# Antibody recognition of a UPF0033 domain

The target was a UPF0033 domain-containing protein from Gammaproteobacteria, possibly a single domain of a larger protein. The binder was an antibody Fv.

Target sequence: MSRTVVDTRFLLCPTPVLRLQERVNELVPGALIEVICTDPGCLYDIPAWCKLQGHQILDIRTQEHTHIILLEVGPQ

Starting Fv: VH: QVQLVESGPEMRKPGESLKISCKTSGYSFDDYWLAWVRQLPGKGLQWMGIIYPGESEARYHPSVQGHVTMSTDSSLTTAYLQWSSLKASDTGIYYCARVDLSLFRNKVDVSWGQGTLVTVSS VL: DIQLTQSPDSLAVSLGERATINCKSSQSLLYSPININLLAWYQHKSGQPPKLLFFWASTRASGVSDRFSGSGSGTDFTLTIDNLQAEDVALYYCQHLWDDPYNFGQGTKLEIK

Backbone model:
């Protein structure tokens, strides 16, 4: 199953959310997105944005100082 | 307590090199963005760019791209700003700042160094 | 890149009166999904680092007097200082928080008349 990757490393809040929102608007419900970020604010902002928009967080991992968030696009 | 302590005042001539420092404490250095902001005489505050510690790449304002280098040393919890060839127009006060923003937690937290005066003149 | 233009470049206001500083952005700073404007205001006094006054245009930072207020939306923003005190003499800057580079306005110098 291919995943869309949204790379927001080296972007300060709120830019990771803005980039993710743009990409999600191009996808259909059920699509899987892997978001890569370094900004510590993204650990709060991306889940909150997903809740607001009806997307589901499937997994969150941190490798050193990089955060990888897997989400599924919800119904629109 | 978050603290940022910058290196002392510097005097240089045009064409000389310089490396100034911003030593941090009281937070996890590798996990937060560090910005550089300068005040030039008669021109006000200028955003210079940001670096995420331990990364080989910083993001620079176009006006300083190719002229300055930002770097970090995580073992010393210290950020650096460096010129290979100073210009008289580099005269100013240079601030480092740790930045912590969160849109959905309504958070903007910026902790500043005290500033480093850099004077470049013949 | 987003540019911020402040007006006036300088102003002189009598003690106890109101100072008004405007900031205009080259594009909207409104993040409409949660109705937040991505703009900050700073005070900068000689010999001190910049001091955050407001973020999200109108949210007061810790330790900022209630004589200060921030308002506006989209492209037009205002910093207002009521009952001006001598300690308010400073340079004032707006800064956008939308995208890199996070430019400041050119600054406004506030003096006592």
């Amino acid at each position: 199953m291919s995943r869309t990757v949204v790379d927001t490393r080296f972007l300060l809040c709120p830019t990771p959310v803005l980039r993710l929102q743009e990409r999600v608007n191009e996808l259909v419900p059920g699509a899987l997105i892997e978001v890569i970020c370094t900004d510590p604010g993204c650990l709060y902002d991306i889940p909150a944005w997903c809740k607001l928009q009806g997307h589901q967080i499937l997994d969150i991992r941190t490798q050193e100082h990089t955060h990888i968030i897997l989400l599924e696009v919800g119904p629109q | 307590q978050v603290q940022l302590v910058e290196s002392g005042p510097e005097m240089r001539k045009p064409g000389e090199s310089l490396k100034i420092s911003c030593k941090t404490s009281g937070y996890s250095f590798d996990d937060y963005w560090l910005a550089w902001v300068r005040q030039l005489p008669g021109k006000g505050l200028q955003w210079m760019g940001i670096i995420y510690p331990g990364e080989s790449e910083a993001r620079y304002h176009p006006s300083v791209q190719g002229h300055v280098t930002m770097s970090t040393d995580s073992s010393l919890t210290t950020a650096y700003l460096q010129w290979s060839s100073l210009k008289a127009s580099d005269t100013g006060i240079y601030y480092c700042a740790r930045v912590d923003l969160s849109l959905f937690r309504n958070k903007v937290d910026v902790s500043w160094g005290q500033g480093t005066l850099v004077t470049v003149s013949s | 890149d987003i540019q911020l233009t402040q007006s006036p470049d300088s102003l002189a206001v009598s003690l106890g009166e109101r100072a008004t500083i405007n900031c205009k952005s080259s594009q909207s700073l409104l993040y409409s999904p949660i109705n937040i404007n991505l703009l900050a205001w700073y005070q900068h006094k000689s010999g001190q680092p910049p001091k955050l006054l407001f973020f999200w245009a109108s949210t007061r930072a810790s330790g900022v007097s209630d004589r200060f207020s921030g308002s506006g939306s989209g492209t037009d923003f205002t910093l207002t200082i009521d009952n001006l005190q001598a300690e308010d003499v400073a340079l004032y800057y707006c800064q956008h928080l939308w995208d890199d580079p996070y430019n400041f306005g050119q600054g406004t110098k506030l003096e006592i008349k």

The site comprised a loop from Phe10 to Pro14, the helix following it, a second helix bearing Tyr44, Asp45, Ala48, Trp49 and Leu52, and an edge around Thr38 and His65. Numbering runs sequentially along each chain, without an antibody scheme. Binder residues are marked VH or VL, and unmarked residues are the target's.

All structures and binding outcomes here were computed, and none was measured. Each design was compared with its parent, the best design up to that point.

## 1. VH Asp31Gly

VH Asp31, in CDR-H1, hydrogen-bonded to His65. Replacing it with glycine left predicted binding about the same, and the parent was retained. The glycine only grazed Pro40 and His65, and VL Leu38 lost contact with Pro14. The hydrogen bond probably contributed little.

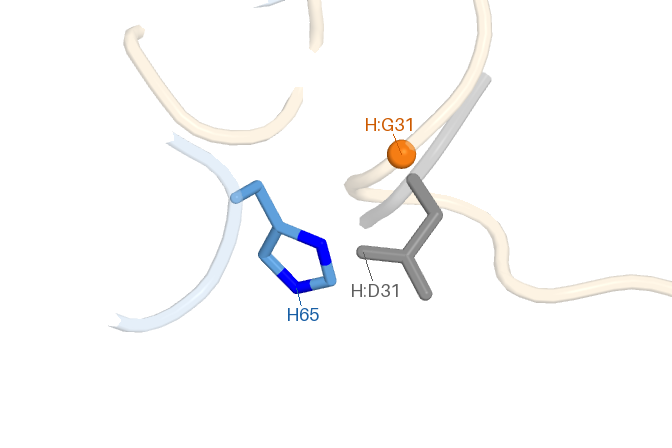
VH Asp31Gly beside His65, with the old side chain in gray, the new in orange and target residues in blue. Each close-up shows one of several predicted models, with close polar atoms joined by dashes; only those that persist from model to model count as bonds in the text.

## 2. VH Glu55Tyr and VL Asp99Ala

VH Glu55, in CDR-H2, lay against Phe10, while VL Asp99, in CDR-L3, formed a salt bridge with Arg19. The double mutant was predicted to bind better and became the parent.

VH Tyr55 covered Phe10, Thr38 and His65 and hydrogen-bonded to Thr66, whereas VL Ala99 only brushed Thr15. VL Tyr102 gained a hydrogen bond to the Cys13 backbone, although VL Trp98 lost one to Thr15. Broader packing or the removal of two negative charges may have outweighed the lost salt bridge.

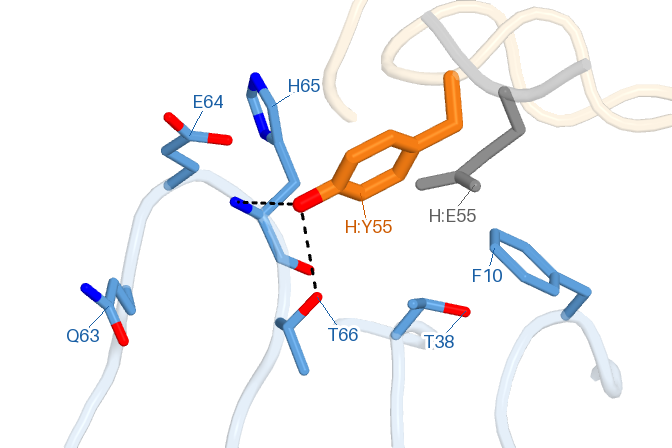
VH Glu55Tyr with Phe10, Thr38, His65 and Thr66.

## 3. VH Asp30Asn

VH Asp30, in CDR-H1, rested against His65. Its neutral counterpart was expected neither to help nor to hurt, and was not kept. The asparagine made only glancing contact with His65, suggesting that neither charge nor close packing mattered much here.

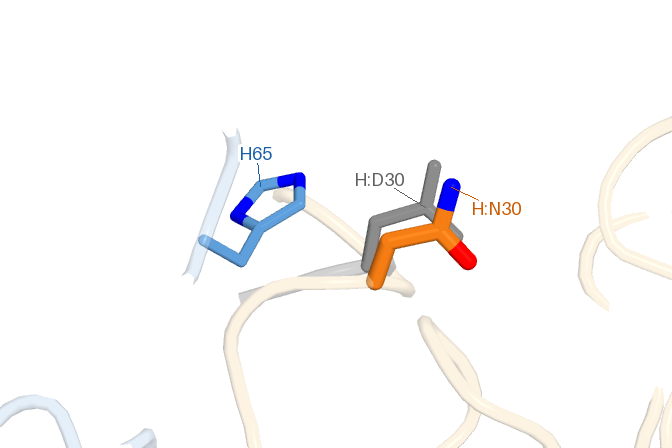
VH Asp30Asn beside His65.

## 4. VH Phe104Tyr, VL Tyr31Trp and VL Pro33Leu

VH Phe104, in CDR-H3, packed against Tyr44, Asp45, Ala48 and Trp49, with a backbone hydrogen bond to Asp45. In CDR-L1, VL Tyr31 contacted Leu18 and hydrogen-bonded to Gln21, and VL Pro33 skimmed Gln21, Leu52 and Gln53. Together the mutations were expected to hurt, so the parent stood.

VH Tyr104 kept the backbone bond but traded Tyr44 for Leu52. VL Trp31 lay against Pro14, Val17 and Leu18, and VL Leu33 met Gln53. Possible costs were the lost Gln21 bond and a hydroxyl introduced into a largely nonpolar patch.

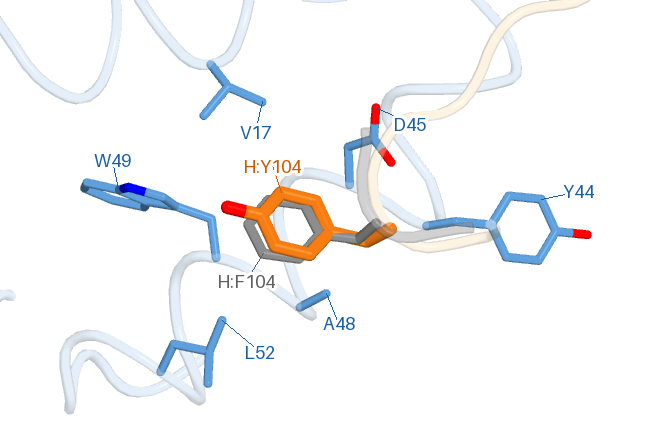
VH Phe104Tyr with Tyr44, Asp45, Ala48, Trp49 and Leu52.

## 5. VH Asp30Arg

This mutation reversed the charge of VH Asp30, the neighbor of His65. Predicted binding was essentially unchanged, and the aspartate stayed. The arginine both packed against His65 and hydrogen-bonded to it, but a bond at the rim of an interface may do little more than replace one with water.

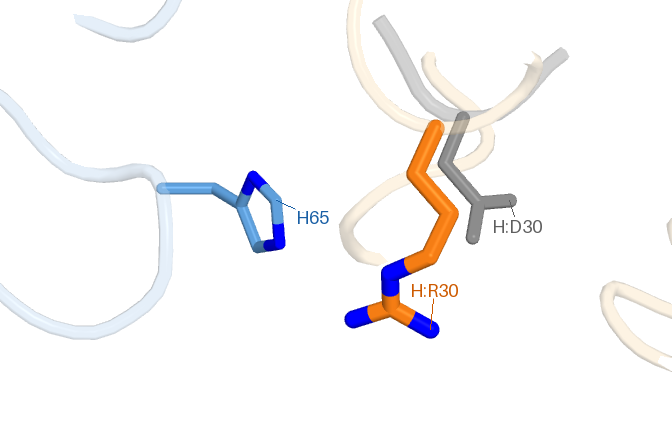
VH Asp30Arg beside His65.

## 6. VH Leu101Ala

VH Leu101, in CDR-H3, contacted Leu12 and Cys13. With alanine there, the design was predicted to bind worse and was set aside. Only the Cys13 contact remained, so a methyl group was probably too short to fill the space against this loop.

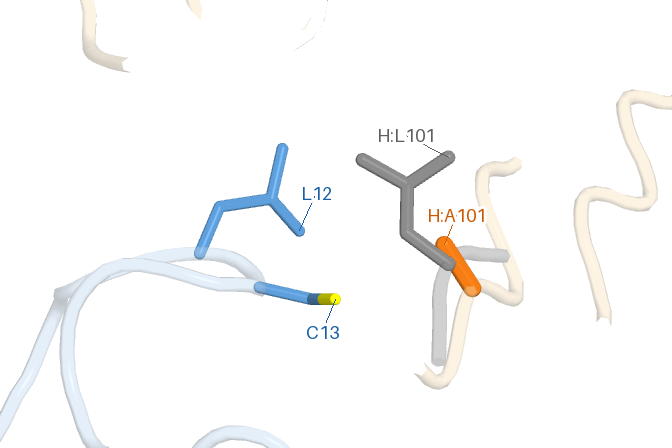
VH Leu101Ala with Leu12 and Cys13.

## 7. VH Tyr55Gly

VH Tyr55 spanned Phe10, Thr38 and His65 and hydrogen-bonded to Thr66. Deleting its side chain made little predicted difference, and the parent was kept. The glycine scarcely reached Phe10. The ring's contacts thus seemed dispensable, and the gain in design 2 may have owed more to removing one or both acidic residues.

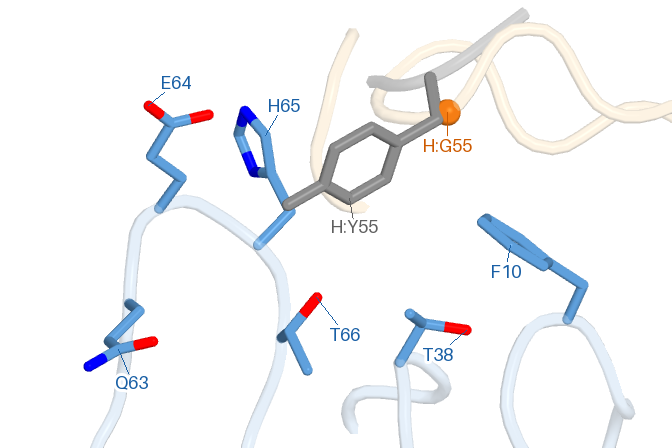
VH Tyr55Gly with Phe10, Thr38, His65 and Thr66.

## 8. VH Phe104Lys

Lysine replaced the VH Phe104 ring that lay against Tyr44, Asp45, Ala48 and Trp49. This single mutation was expected to hurt severely and was dropped. No reliable bound structure emerged. Despite the nearby Asp45, the patch probably needed a flat hydrophobic ring, which a flexible, charged chain could not imitate.

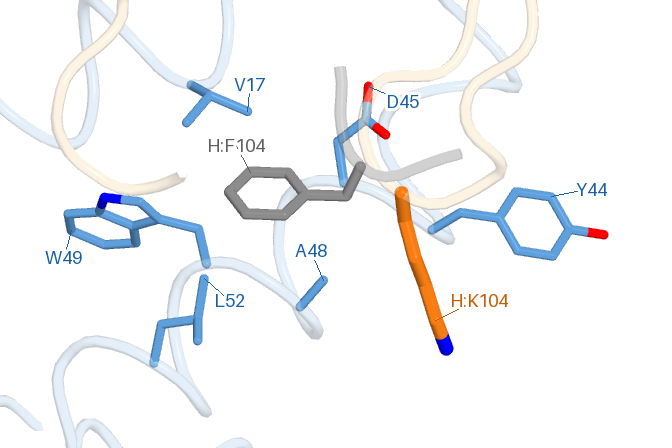
VH Phe104Lys with Tyr44, Asp45, Ala48 and Trp49.

## 9. VH Arg105Ser

VH Arg105, in CDR-H3, leaned on Tyr44. The serine variant was predicted to bind about as well as the parent and did not replace it. Serine still touched Tyr44, and VH Arg59 gained a hydrogen bond to the Phe10 backbone. A long, charged side chain appeared unnecessary here.

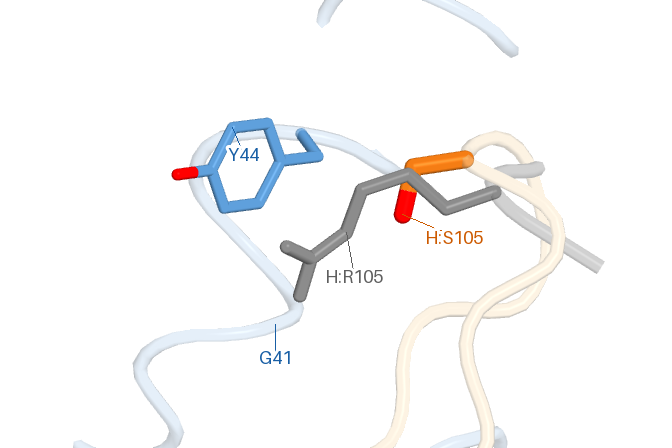
VH Arg105Ser with Gly41 and Tyr44.

## 10. VH Trp33Leu, VH Glu57Trp and VL Tyr102Val

VH Trp33, in CDR-H1, covered Phe10, Leu11 and Leu12 and hydrogen-bonded to Asp39. VH Glu57, in CDR-H2, touched Phe10. VL Tyr102, in CDR-L3, packed against Leu12 and bonded to the backbone of Leu12 and Cys13.

The design was predicted to bind far worse and was discarded. It could not be placed on the target with confidence. Two aromatics that combined packing with hydrogen bonding had gone, a plausible cause, although no mutation was tested alone.

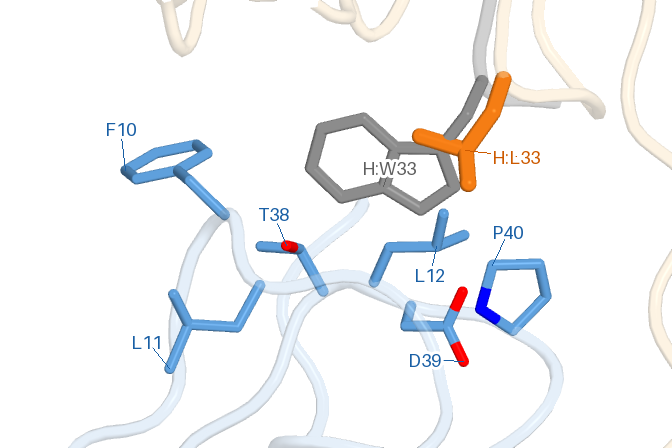
VH Trp33Leu laid onto the parent's pose, with Phe10, Leu11, Leu12 and Asp39.

## 11. VH Glu57Phe

Here VH Glu57, adjacent to Phe10, was changed on its own. No appreciable change in binding was predicted, and the glutamate remained. The new ring also met Phe10, and VH Arg59 bonded to that residue's backbone. However, VH Trp33 lost Leu11, VH Leu101 lost Leu12, and VL Tyr102 lost its Leu12 backbone bond, so gains and losses may have cancelled.

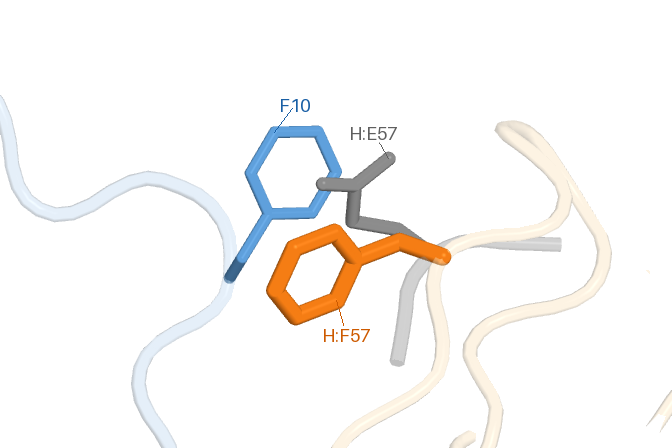
VH Glu57Phe beside Phe10.

## 12. VH Phe104Trp and VL Tyr31Glu

VH Phe104 sat against the helix bearing Trp49, and VL Tyr31 engaged Leu18 and Gln21. Much worse binding was predicted for the pair, which was not carried forward. The modelled complex was too uncertain to assign contacts. Tryptophan may have been too bulky, or glutamate poorly suited to the nonpolar Leu18.

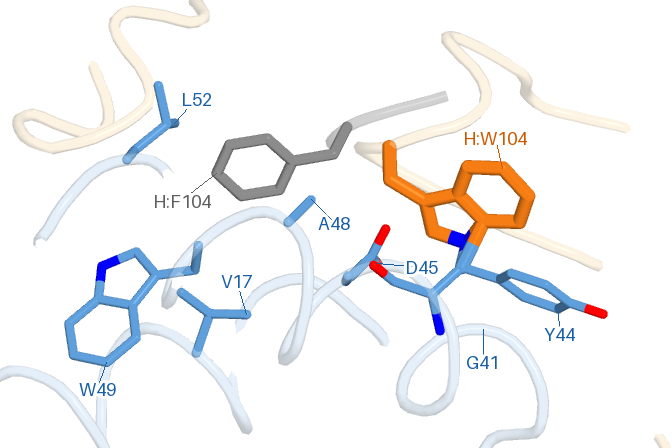
VH Phe104Trp with Tyr44, Asp45, Ala48, Trp49 and Leu52.

## 13. VH Leu101Ile, VH Phe104Asn and VL Tyr31Ile

These mutations altered the contacts of VH Leu101 with Leu12 and Cys13, VH Phe104 with the Trp49 helix, and VL Tyr31 with Leu18 and Gln21. The combination was expected to hurt greatly, leaving the parent in place. No credible binding orientation was found. Losing the VH Phe104 ring could have sufficed, as design 8 suggested, but the other changes may have contributed.

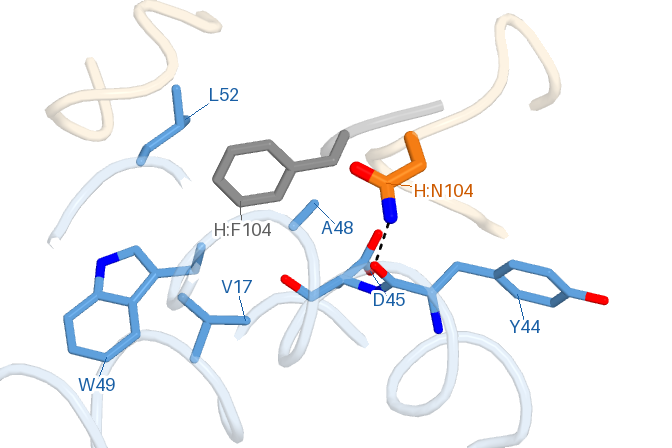
VH Phe104Asn with Tyr44, Asp45, Ala48 and Trp49.

## 14. VH Gly54Ala

VH Gly54, in CDR-H2, made marginal contact with His65. Adding a methyl group was expected to help, and this design became the parent. The alanine packed against His65. It probably filled a small gap and may also have stiffened the loop.

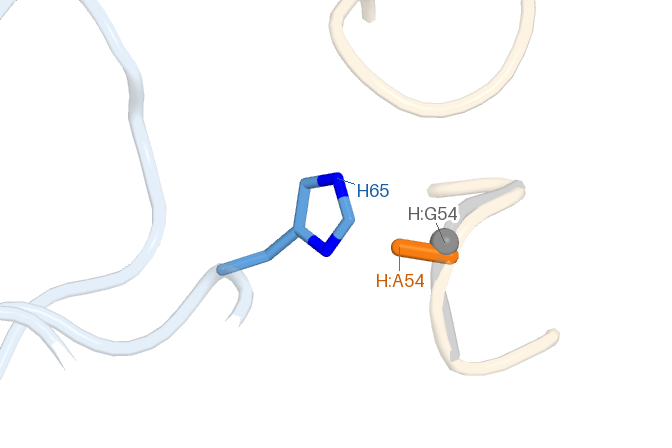
VH Gly54Ala beside His65.

## 15. VH Ile50Tyr and VL Ile34Val

VH Ile50, in CDR-H2, packed against Leu12, and VL Ile34, in CDR-L1, lightly touched Leu52. The design was predicted to bind far worse and was not adopted.

VH Tyr50 kept the Leu12 contact and bonded to the Phe10 backbone, while VL Val34 settled against Leu52. VL Tyr102 lost its backbone bonds to Leu12 and Cys13. Crowding by the new ring was a possible cause, but the contacts did not fully explain so large a drop.

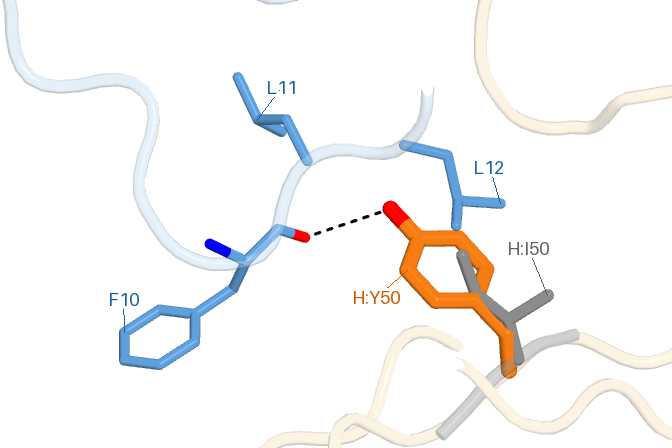
VH Ile50Tyr with Phe10, Leu11 and Leu12.

## 16. VH Tyr52Phe, VH Leu101Arg and VL Trp98Arg

VH Tyr52, in CDR-H2, contacted Thr38 and His65 and hydrogen-bonded to the Thr38 backbone. VH Leu101 lay against Leu12 and Cys13, and VL Trp98, in CDR-L3, against Leu18. The triple mutant was predicted to bind better and replaced the parent.

VH Phe52 packed against Phe10 and Thr38, and VL Arg98 retained Leu18. VH Arg101 preserved both leucine contacts and added a hydrogen bond to the Cys13 backbone. Elsewhere, VH Tyr32 reached Pro40, VL Leu38 left Pro14, and VL Tyr102 lost its Cys13 bond. Arginine's long aliphatic stem may have stood in for leucine while its tip added a polar contact, but no single mutation could be credited.

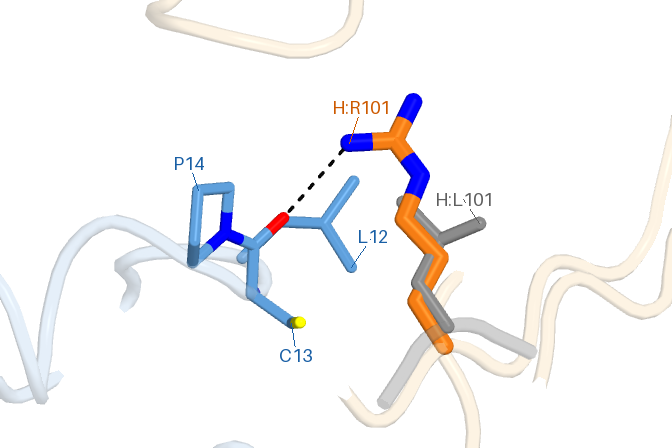
VH Leu101Arg with Leu12, Cys13 and Pro14.

## What the predictions favored

Design 16 was the best overall, with a confidently modelled interface, and was predicted to bind far better than the starting Fv. It carried VH Tyr52Phe, Gly54Ala, Glu55Tyr and Leu101Arg, together with VL Trp98Arg and Asp99Ala.

Final Fv: VH: QVQLVESGPEMRKPGESLKISCKTSGYSFDDYWLAWVRQLPGKGLQWMGIIFPAYSEARYHPSVQGHVTMSTDSSLTTAYLQWSSLKASDTGIYYCARVDRSLFRNKVDVSWGQGTLVTVSS VL: DIQLTQSPDSLAVSLGERATINCKSSQSLLYSPININLLAWYQHKSGQPPKLLFFWASTRASGVSDRFSGSGSGTDFTLTIDNLQAEDVALYYCQHLRADPYNFGQGTKLEIK

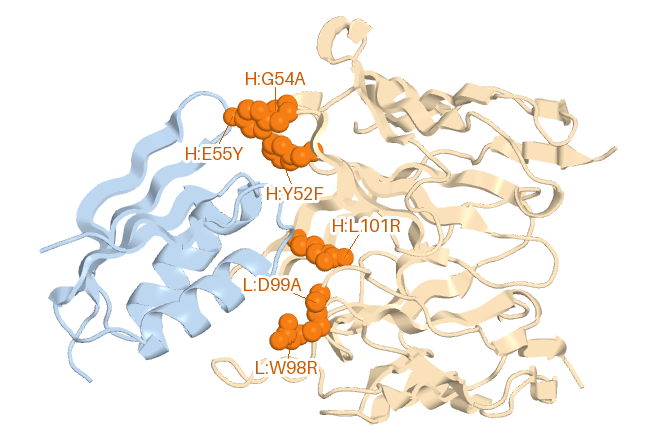
The final complex, with the target in pale blue, the binder in pale orange and side chains that differ from the start as orange spheres.

The predictions favored phenylalanine at VH 104, against Ala48, Trp49 and Leu52, with CDR-H3 hydrogen-bonding to Asp45. Against Leu12 and Cys13 they favored a substantial side chain at VH 101, either leucine or arginine, and beside His65 they preferred alanine to glycine at VH 54. The aromatics VH Trp33, VL Tyr31 and VL Tyr102 also appeared worth keeping, although each was changed only in combination.

VH positions 30, 31, 55, 57 and 105 tolerated the substitutions tried in their parents, and extra contacts alone did not ensure a predicted gain. The changes to avoid were lysine at VH 104, alanine at VH 101 and, less certainly, other replacements of VH Phe104 or a bulky ring at VH 50.